The starting design is a 73-residue helical minibinder directed at a DUF5069 domain-containing protein from Cerasicoccus.

Target sequence: MKFVPLIPSTACGPLGVKHLPRLWLKVSLHTQDKLRKDYNGIGSGFDRMTLEALDIEQEAFENYITQERPTYIELEAWVNTHYGNKLDPRKIAALNRMIETYQHSAETRAQILDEAGIADDQSLMTASMLNNIDDWSNFHKAFLE

Starting binder sequence: HSPETIRKAQAAAREVVADPELRARWPGIVSLMEEVDREVAAGDLPQARLTLEELIYALLKYEQTKNSDAGRD

The predicted pose of the binder on its target:
Amino acid sequence: MKFVPLIPSTACGPLGVKHLPRLWLKVSLHTQDKLRKDYNGIGSGFDRMTLEALDIEQEAFENYITQERPTYIELEAWVNTHYGNKLDPRKIAALNRMIETYQHSAETRAQILDEAGIADDQSLMTASMLNNIDDWSNFHKAFLE
Amino acid sequence: HSPETIRKAQAAAREVVADPELRARWPGIVSLMEEVDREVAAGDLPQARLTLEELIYALLKYEQTKNSDAGRD
Repeated sequence: MKFVPLIPSTACGPLGVKHLPRLWLKVSLHTQDKLRKDYNGIGSGFDRMTLEALDIEQEAFENYITQERPTYIELEAWVNTHYGNKLDPRKIAALNRMIETYQHSAETRAQILDEAGIADDQSLMTASMLNNIDDWSNFHKAFLE
Repeated sequence: HSPETIRKAQAAAREVVADPELRARWPGIVSLMEEVDREVAAGDLPQARLTLEELIYALLKYEQTKNSDAGRD
């Protein structure tokens, strides 16, 4: 069975890094072949931005999760242990601002809203909110018909 | 970290932030630019420098990602 990653990008844990819980969930599911095919394990958007804000190499992140299968809190401890001395609060602040405010192109917005069956009245503009709608639609389609 | 260096960085950032496409895609950068402007106007140059460093990093990330699909992650 494959799952929809139902953690929003705006969620954060004690470390204060938005999207990191969603990234942990997607990679954890992907390494177990339990992520729906509609989703990348690590994509080139918010996923890459999150790793870059923390100065974490993609392979190191994937290998840790594959090998140790950490809880989210264990993942944050691992980040603090291996990267804590070089975490940059300005990069994290910029990441969090991007996660909260970045807007999809009109084309991507239209595609998501059309797939969800929602009219584009321009009240739903942020990438984070549109991705929530996409996740909820995918979950309903897959499990609730 | 002279006042003149801060003012030059402020002016350069403002020119980039004026781009209508950037303003439409990432309004959070506009808010950050406004914070720099307020801090410089108040004479808080140490804080303005820190806010400028965040803004410059954000501008770099915007340029690296503006042609990718950030939202389907």

Binder residues Arg25 to Gly28 lie along target residues Arg97 to Ser105. The binder's fourth helix crosses the target helix bearing Arg90, Lys91 and Ala94, and its Lys61 pairs with target Glu52. In the binder's tail, Arg72 forms salt bridges with target Glu115 and Asp134, while Asp73 hydrogen-bonds to the target backbone from Gly45 to Asp47.

All structures and effects described here come from computational prediction, and none has been measured. Every mutation is in the binder, and each candidate is built from and compared with the best design so far.

## Candidate 1

Mutating leucine 32 to phenylalanine and aspartate 69 to asparagine weakens the modelled interaction. In the third helix, the new ring rests against target Arg97 as leucine did, while position 69 in the tail stays at the fringe, near target Thr108. These small differences do not explain the decline.

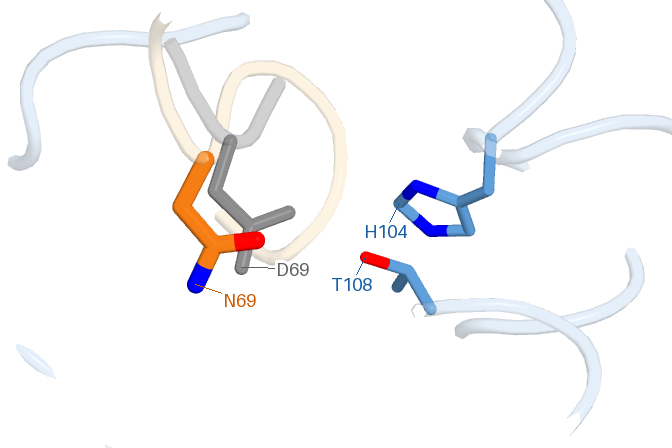
Aspartate 69 to asparagine near target His104 and Thr108, with the old side chain gray, the new one orange and target residues blue. Dashes in these pictures mark polar contacts in a single prediction; some don't hold up in repeat predictions, and the text doesn't count them.

## Candidate 2

Glutamine 64 to leucine is expected to hurt. This fourth-helix glutamine only grazes target Glu52, and leucine finds no lasting partner, so here the added hydrophobic surface appears to go unused.

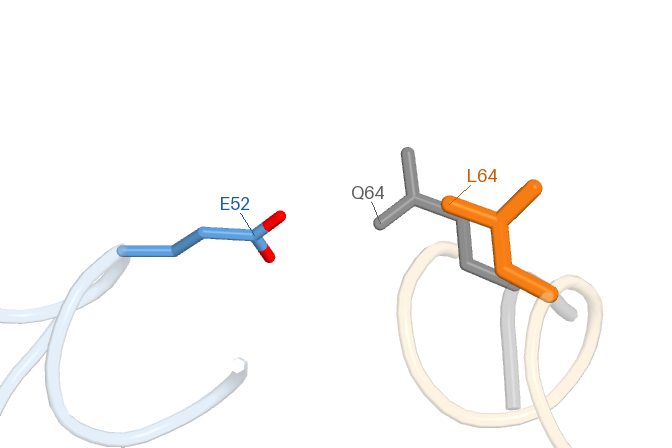
Glutamine 64 to leucine beside target Glu52.

## Candidate 3

Lysine 61 to phenylalanine, together with glutamine 64 to leucine, is predicted to stabilize the complex. Position 61 gives up its salt bridge to target Glu52 and settles among target Met49, Glu52, Ala53, Lys91, Ala94, Leu95 and Met98, a largely nonpolar pocket suited to an aromatic ring. Binder Leu64 now meets target Glu52, and binder Tyr57 gains a hydrogen bond to target Asp88.

Since Leu64 alone was unfavorable, phenylalanine is the likely source of the gain. Both mutations carry forward into the new best design so far.

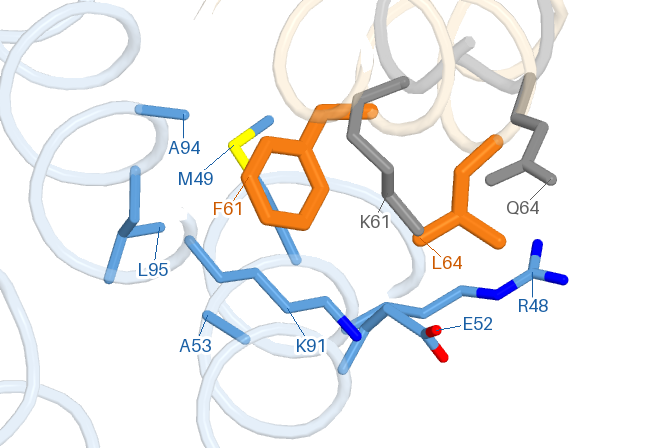
Lysine 61 to phenylalanine and glutamine 64 to leucine, with target Met49, Glu52, Ala53, Lys91, Ala94 and Leu95.

## Candidate 4

With proline 27 to asparagine and phenylalanine 61 to methionine, the modelled interaction gets much weaker. Proline, at the start of the third helix, leans on target Gln103, which asparagine only brushes. Methionine reaches target Ala53, Ala94 and Leu95 but misses the rest of the pocket. Either loss could be responsible.

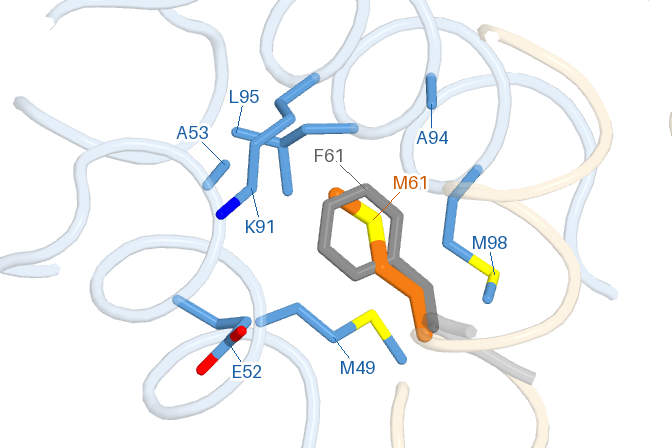
Phenylalanine 61 to methionine among target Met49, Ala53, Ala94, Leu95 and Met98.

## Candidate 5

Leucine 32 to glutamine plus aspartate 73 to asparagine is predicted to destabilize the complex. Glutamine largely withdraws from target Arg97. Asn73 keeps a backbone hydrogen bond to target Lys26 but leaves the target's Gly43 to Asp47 stretch, where backbone amides probably suit a negative charge. The two effects cannot be separated.

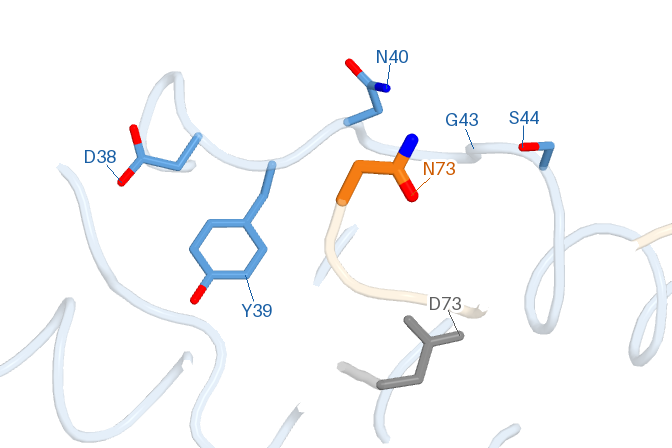
Aspartate 73 to asparagine near target Asn40, Gly43 and Ser44, with the old binder laid onto the new pose.

## Candidate 6

On its own, leucine 32 to glutamate is expected to hurt. Glutamate keeps the contact with target Arg97 and adds a salt bridge, but binder Glu35 loses its own bridge to that arginine. The new charge seems merely to replace an existing partner, at the cost of a nonpolar side chain.

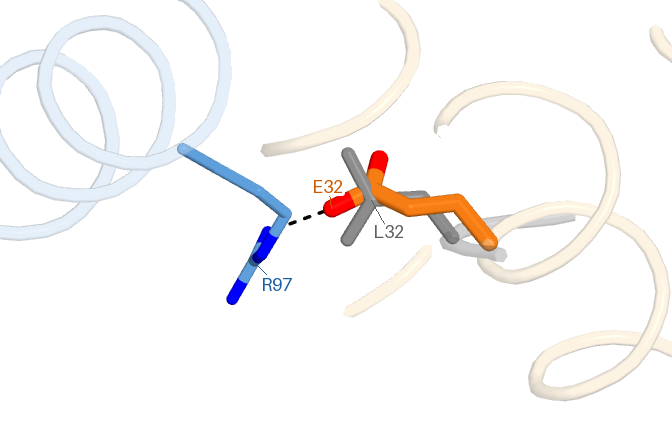
Leucine 32 to glutamate beside target Arg97.

## Candidate 7

The modelled interaction gets weaker with tryptophan 26 to valine and phenylalanine 61 to valine. In the loop, Val26 still touches target Met98 and Tyr102, although binder Arg25 loses its hydrogen bond to Tyr102. Val61 reaches only target Met49 and appears too short to fill the pocket.

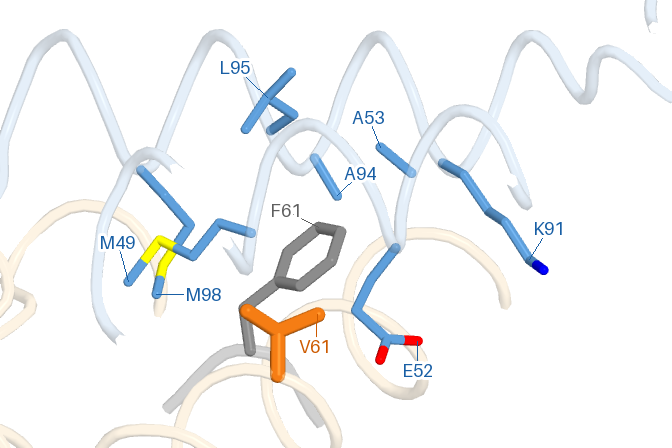
Phenylalanine 61 to valine among target Met49, Ala53, Ala94, Leu95 and Met98.

## Candidate 8

Combining alanine 58 to glutamine with arginine 72 to glutamate is predicted to destabilize the complex greatly. Gln58 makes fuller contact with target Ala94 from the fourth helix. Reversing the charge at 72, however, removes the contact with target Ile112 and the salt bridges to target Glu115 and Asp134. Those acids would repel glutamate, a plausible cause that this pair does not isolate.

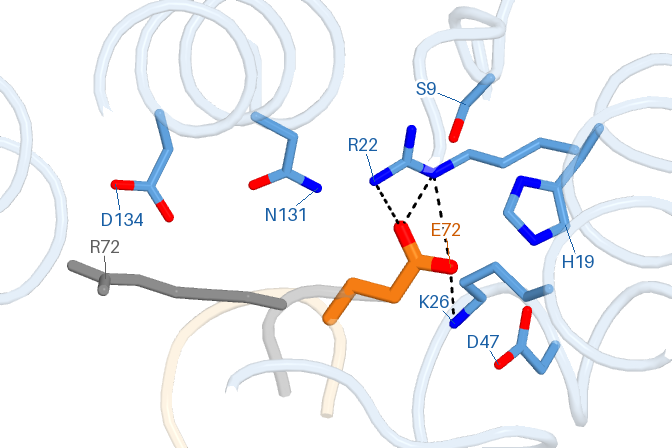
Arginine 72 to glutamate, with target Arg22, Lys26, Asn131 and Asp134.

## Candidate 9

Leucine 32 to tryptophan with tyrosine 57 to serine yields a weaker modelled interaction. Tryptophan covers target Ala94 as well as Arg97. Serine retains only target Lys91, giving up the tyrosine's hydrogen bond to target Asp88 and its contact with target Arg90. It has a hydroxyl but presumably lacks the reach.

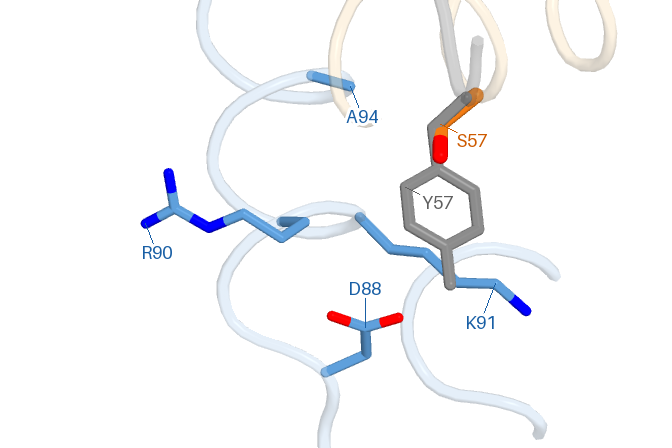
Tyrosine 57 to serine near target Asp88, Arg90, Lys91 and Ala94.

## Candidate 10

Tyrosine 57 to tryptophan and alanine 58 to leucine are together expected to hurt considerably. Trp57 lies against target Lys91 and Ala94 but no longer bonds to target Asp88. Leu58 extends to target Ala94, Arg97 and Met98, while binder Glu35 loses its salt bridge to Arg97. The extra bulk may disturb how the helix sits.

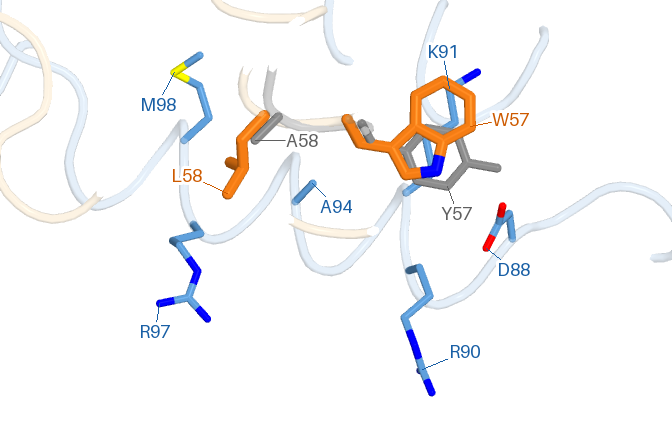
Tyrosine 57 to tryptophan and alanine 58 to leucine along target Asp88, Lys91, Ala94, Arg97 and Met98.

## Candidate 11

A large predicted destabilization follows glutamate 53 to phenylalanine and arginine 72 to tyrosine. In the fourth helix, Phe53 stays against target Arg90 but cannot form the glutamate's salt bridge. Tyr72 abandons target Glu115 and Asp134 for target His104. Both mutations remove charge pairs, for which the rings seem poor substitutes.

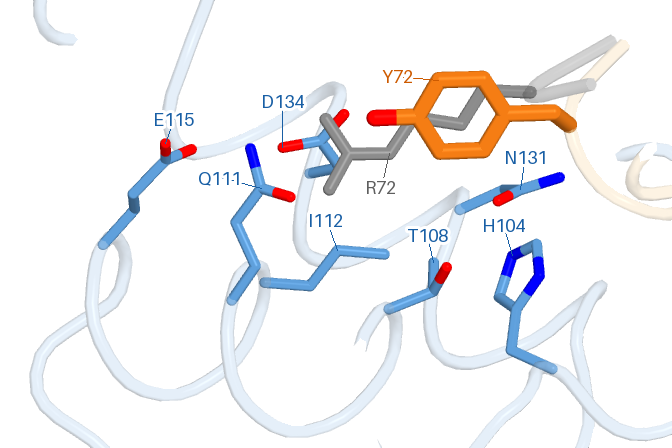
Arginine 72 to tyrosine, with target His104, Ile112, Glu115 and Asp134.

## Candidate 12

Glutamate 35 to proline, paired with leucine 50 to phenylalanine, makes the modelled interaction far weaker. Proline removes a salt bridge to target Arg97 and, lacking a backbone amide hydrogen, may distort the third helix. Phe50 touches target Arg90 just as leucine did, which makes proline the likelier cause, though neither is tested alone.

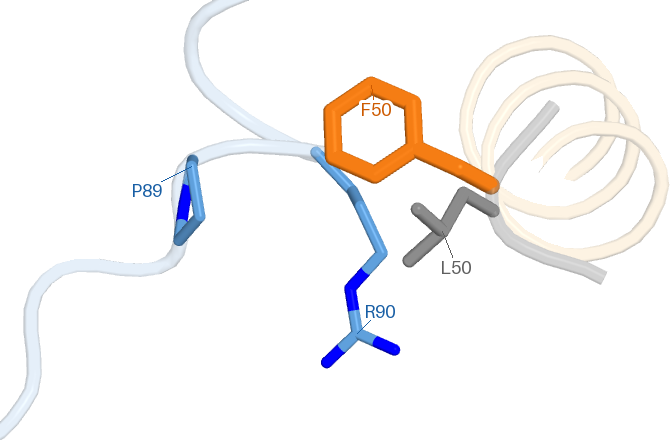
Leucine 50 to phenylalanine beside target Pro89 and Arg90.

## Candidate 13

Aspartate 73 to serine is predicted to destabilize the complex. The final residue keeps its backbone hydrogen bond to target Lys26 and gains one to target Asn40, but releases target Arg22 and the Gly43 to Asp47 stretch. The new attachment apparently falls short of the old, even though it avoids the like charge of target Asp47.

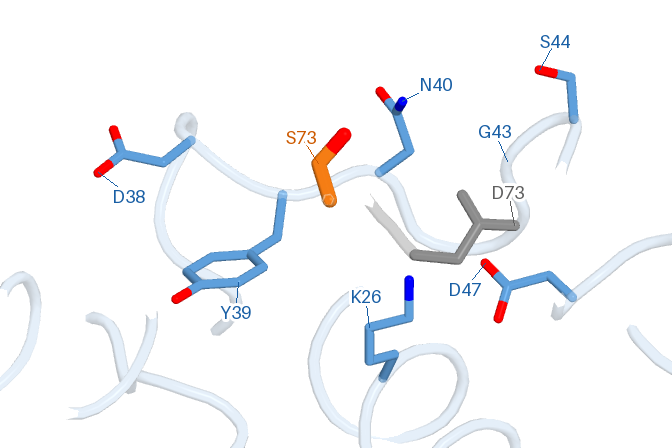
Aspartate 73 to serine near target Lys26, Asn40, Gly43 and Asp47.

## Candidate 14

Leucine 64 to valine leaves the modelled interaction essentially unchanged. Contact shifts from target Glu52 to target Arg48 and Met49, suggesting that the rim of the pocket accepts either side chain. Leucine is retained.

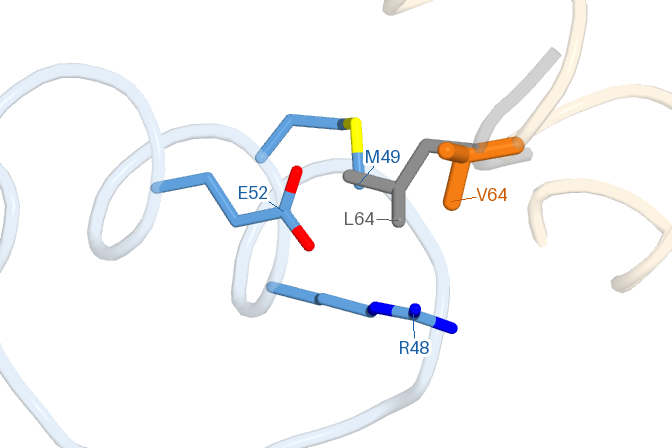
Leucine 64 to valine beside target Arg48, Met49 and Glu52.

## Candidate 15

Introducing leucine 32 to arginine and serine 68 to methionine is expected to hurt. Arg32 puts a positive charge beside target Arg97, whose salt bridge to binder Glu35 disappears. Late in the fourth helix, methionine cannot reproduce the serine's hydrogen bond to the backbone of target Ser44. Both changes may contribute.

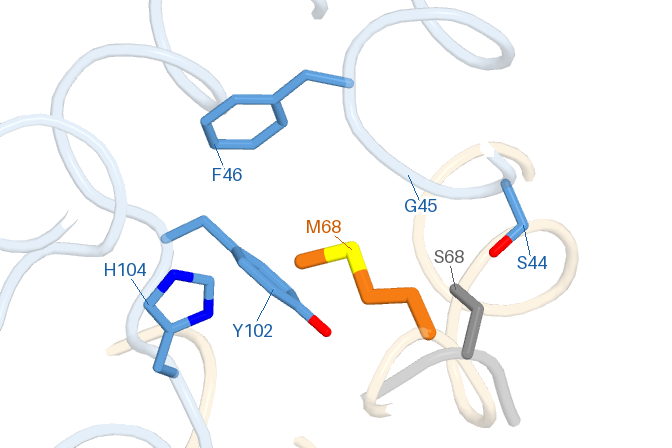
Serine 68 to methionine near target Ser44, Gly45 and Tyr102.

## Candidate 16

Aspartate 73 to threonine is predicted to be about neutral. Like serine, threonine leaves the target's Gly43 to Asp47 stretch and bonds through its backbone to target Lys26 and Asn40. It also makes a further hydrogen bond to Asn40, while binder Ala70 engages target Phe46 and Asn131. These additions may supply the compensation that serine lacks. Aspartate stays.

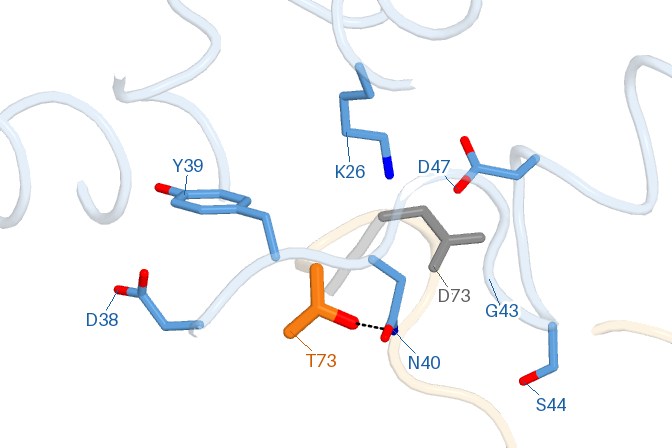
Aspartate 73 to threonine near target Lys26, Asn40, Gly43 and Asp47.

## Candidate 17

Glutamate 54 to tryptophan is expected to hurt severely. The glutamate sits against target Ala93 and Ala94 and forms a salt bridge with target Arg97. The mutant cannot be placed reliably on the target, so its contacts are unknown; crowding and loss of charge are both possible explanations.

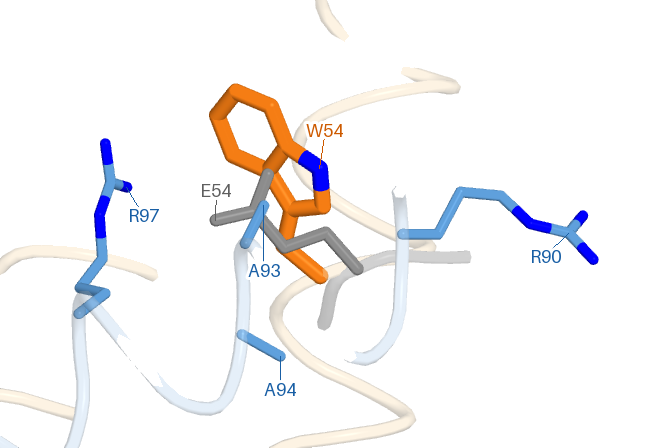
Glutamate 54 to tryptophan, with target Arg90, Ala93, Ala94 and Arg97.

## Candidate 18

When alanine 24 to valine accompanies phenylalanine 61 to isoleucine, the modelled interaction weakens sharply. Val24, in the second helix, preserves the backbone hydrogen bond to target Gln103. Ile61 touches only target Met49 and Met98, losing the Lys91 to Leu95 side of the pocket. Incomplete filling is again a likely factor, although the valine may also matter.

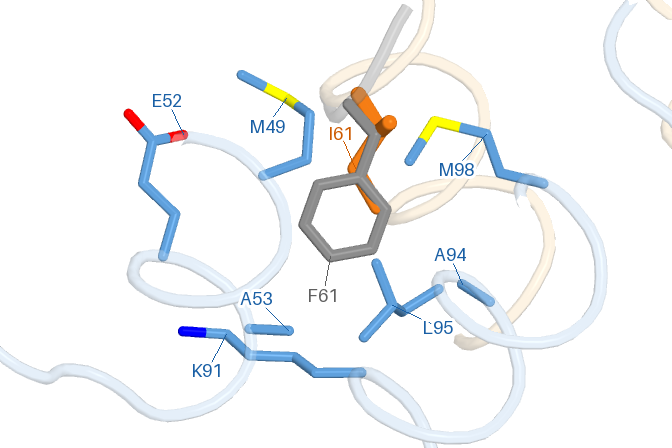
Phenylalanine 61 to isoleucine among target Met49, Lys91, Ala94, Leu95 and Met98.

## Candidate 19

Threonine 65 to valine strengthens the modelled interaction. Swapping a hydroxyl for a methyl group moves this fourth-helix contact from target Met49 to target Tyr102, whose ring plausibly prefers a nonpolar neighbor. Binder Gly28 gains a backbone hydrogen bond to target Arg97 and binder Glu54 a salt bridge to target Arg90, while binder Ala24 loses its bond to target Gln103. The mutation is kept.

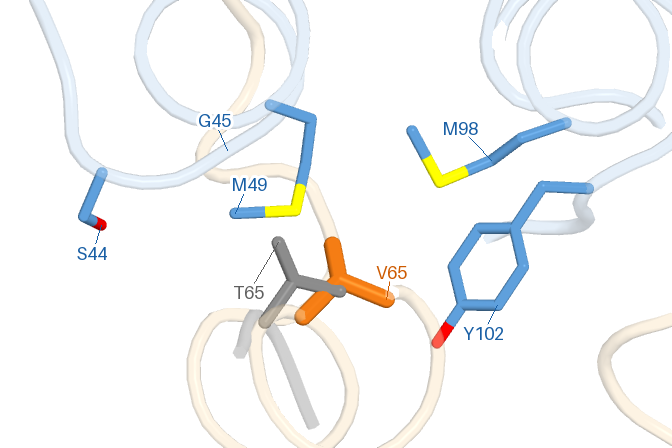
Threonine 65 to valine near target Met49, Met98 and Tyr102.

## Final design and target preferences

The best design overall carries lysine 61 to phenylalanine, glutamine 64 to leucine and threonine 65 to valine. Its modelled interaction is much stronger than that of the starting design, and the interface is predicted with confidence.

Final binder sequence: HSPETIRKAQAAAREVVADPELRARWPGIVSLMEEVDREVAAGDLPQARLTLEELIYALLFYELVKNSDAGRD

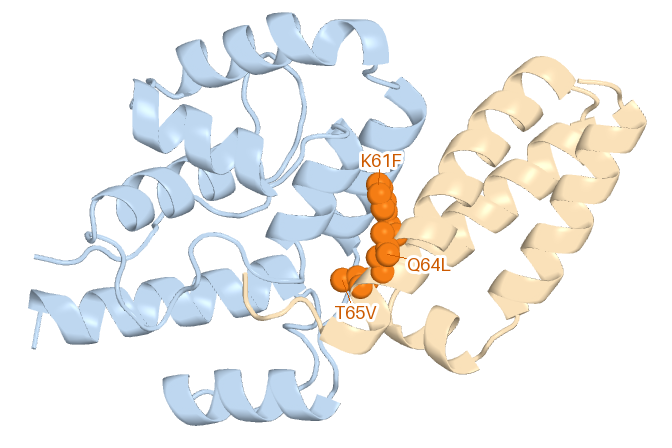
The whole final complex, with the target pale blue, the binder pale orange and the side chains that differ from the start as orange spheres.

The predictions favor a nonpolar center on the binder's fourth helix: phenylalanine at 61 in the pocket formed by target Met49, Ala53, Ala94 and Leu95, valine at 65 against target Tyr102, and leucine or valine at 64. Around it, they favor keeping binder Tyr57 for target Asp88, Leu32 against target Arg97, and the binder's Arg25 to Gly28 segment along the target's Arg97 to Ser105. Charges are best left complementary, with binder Glu35, Glu53 and Glu54 facing target Arg90 and Arg97, and binder Arg72 facing target Glu115 and Asp134. Aspartate or threonine serves at 73.

The predictions argue against tryptophan at 54, glutamate at 32 and serine at 73. With less certainty, because these mutations came in pairs, they also disfavor smaller aliphatic side chains at 61, added bulk at 58, proline at 35 and loss of the positive charge at 72.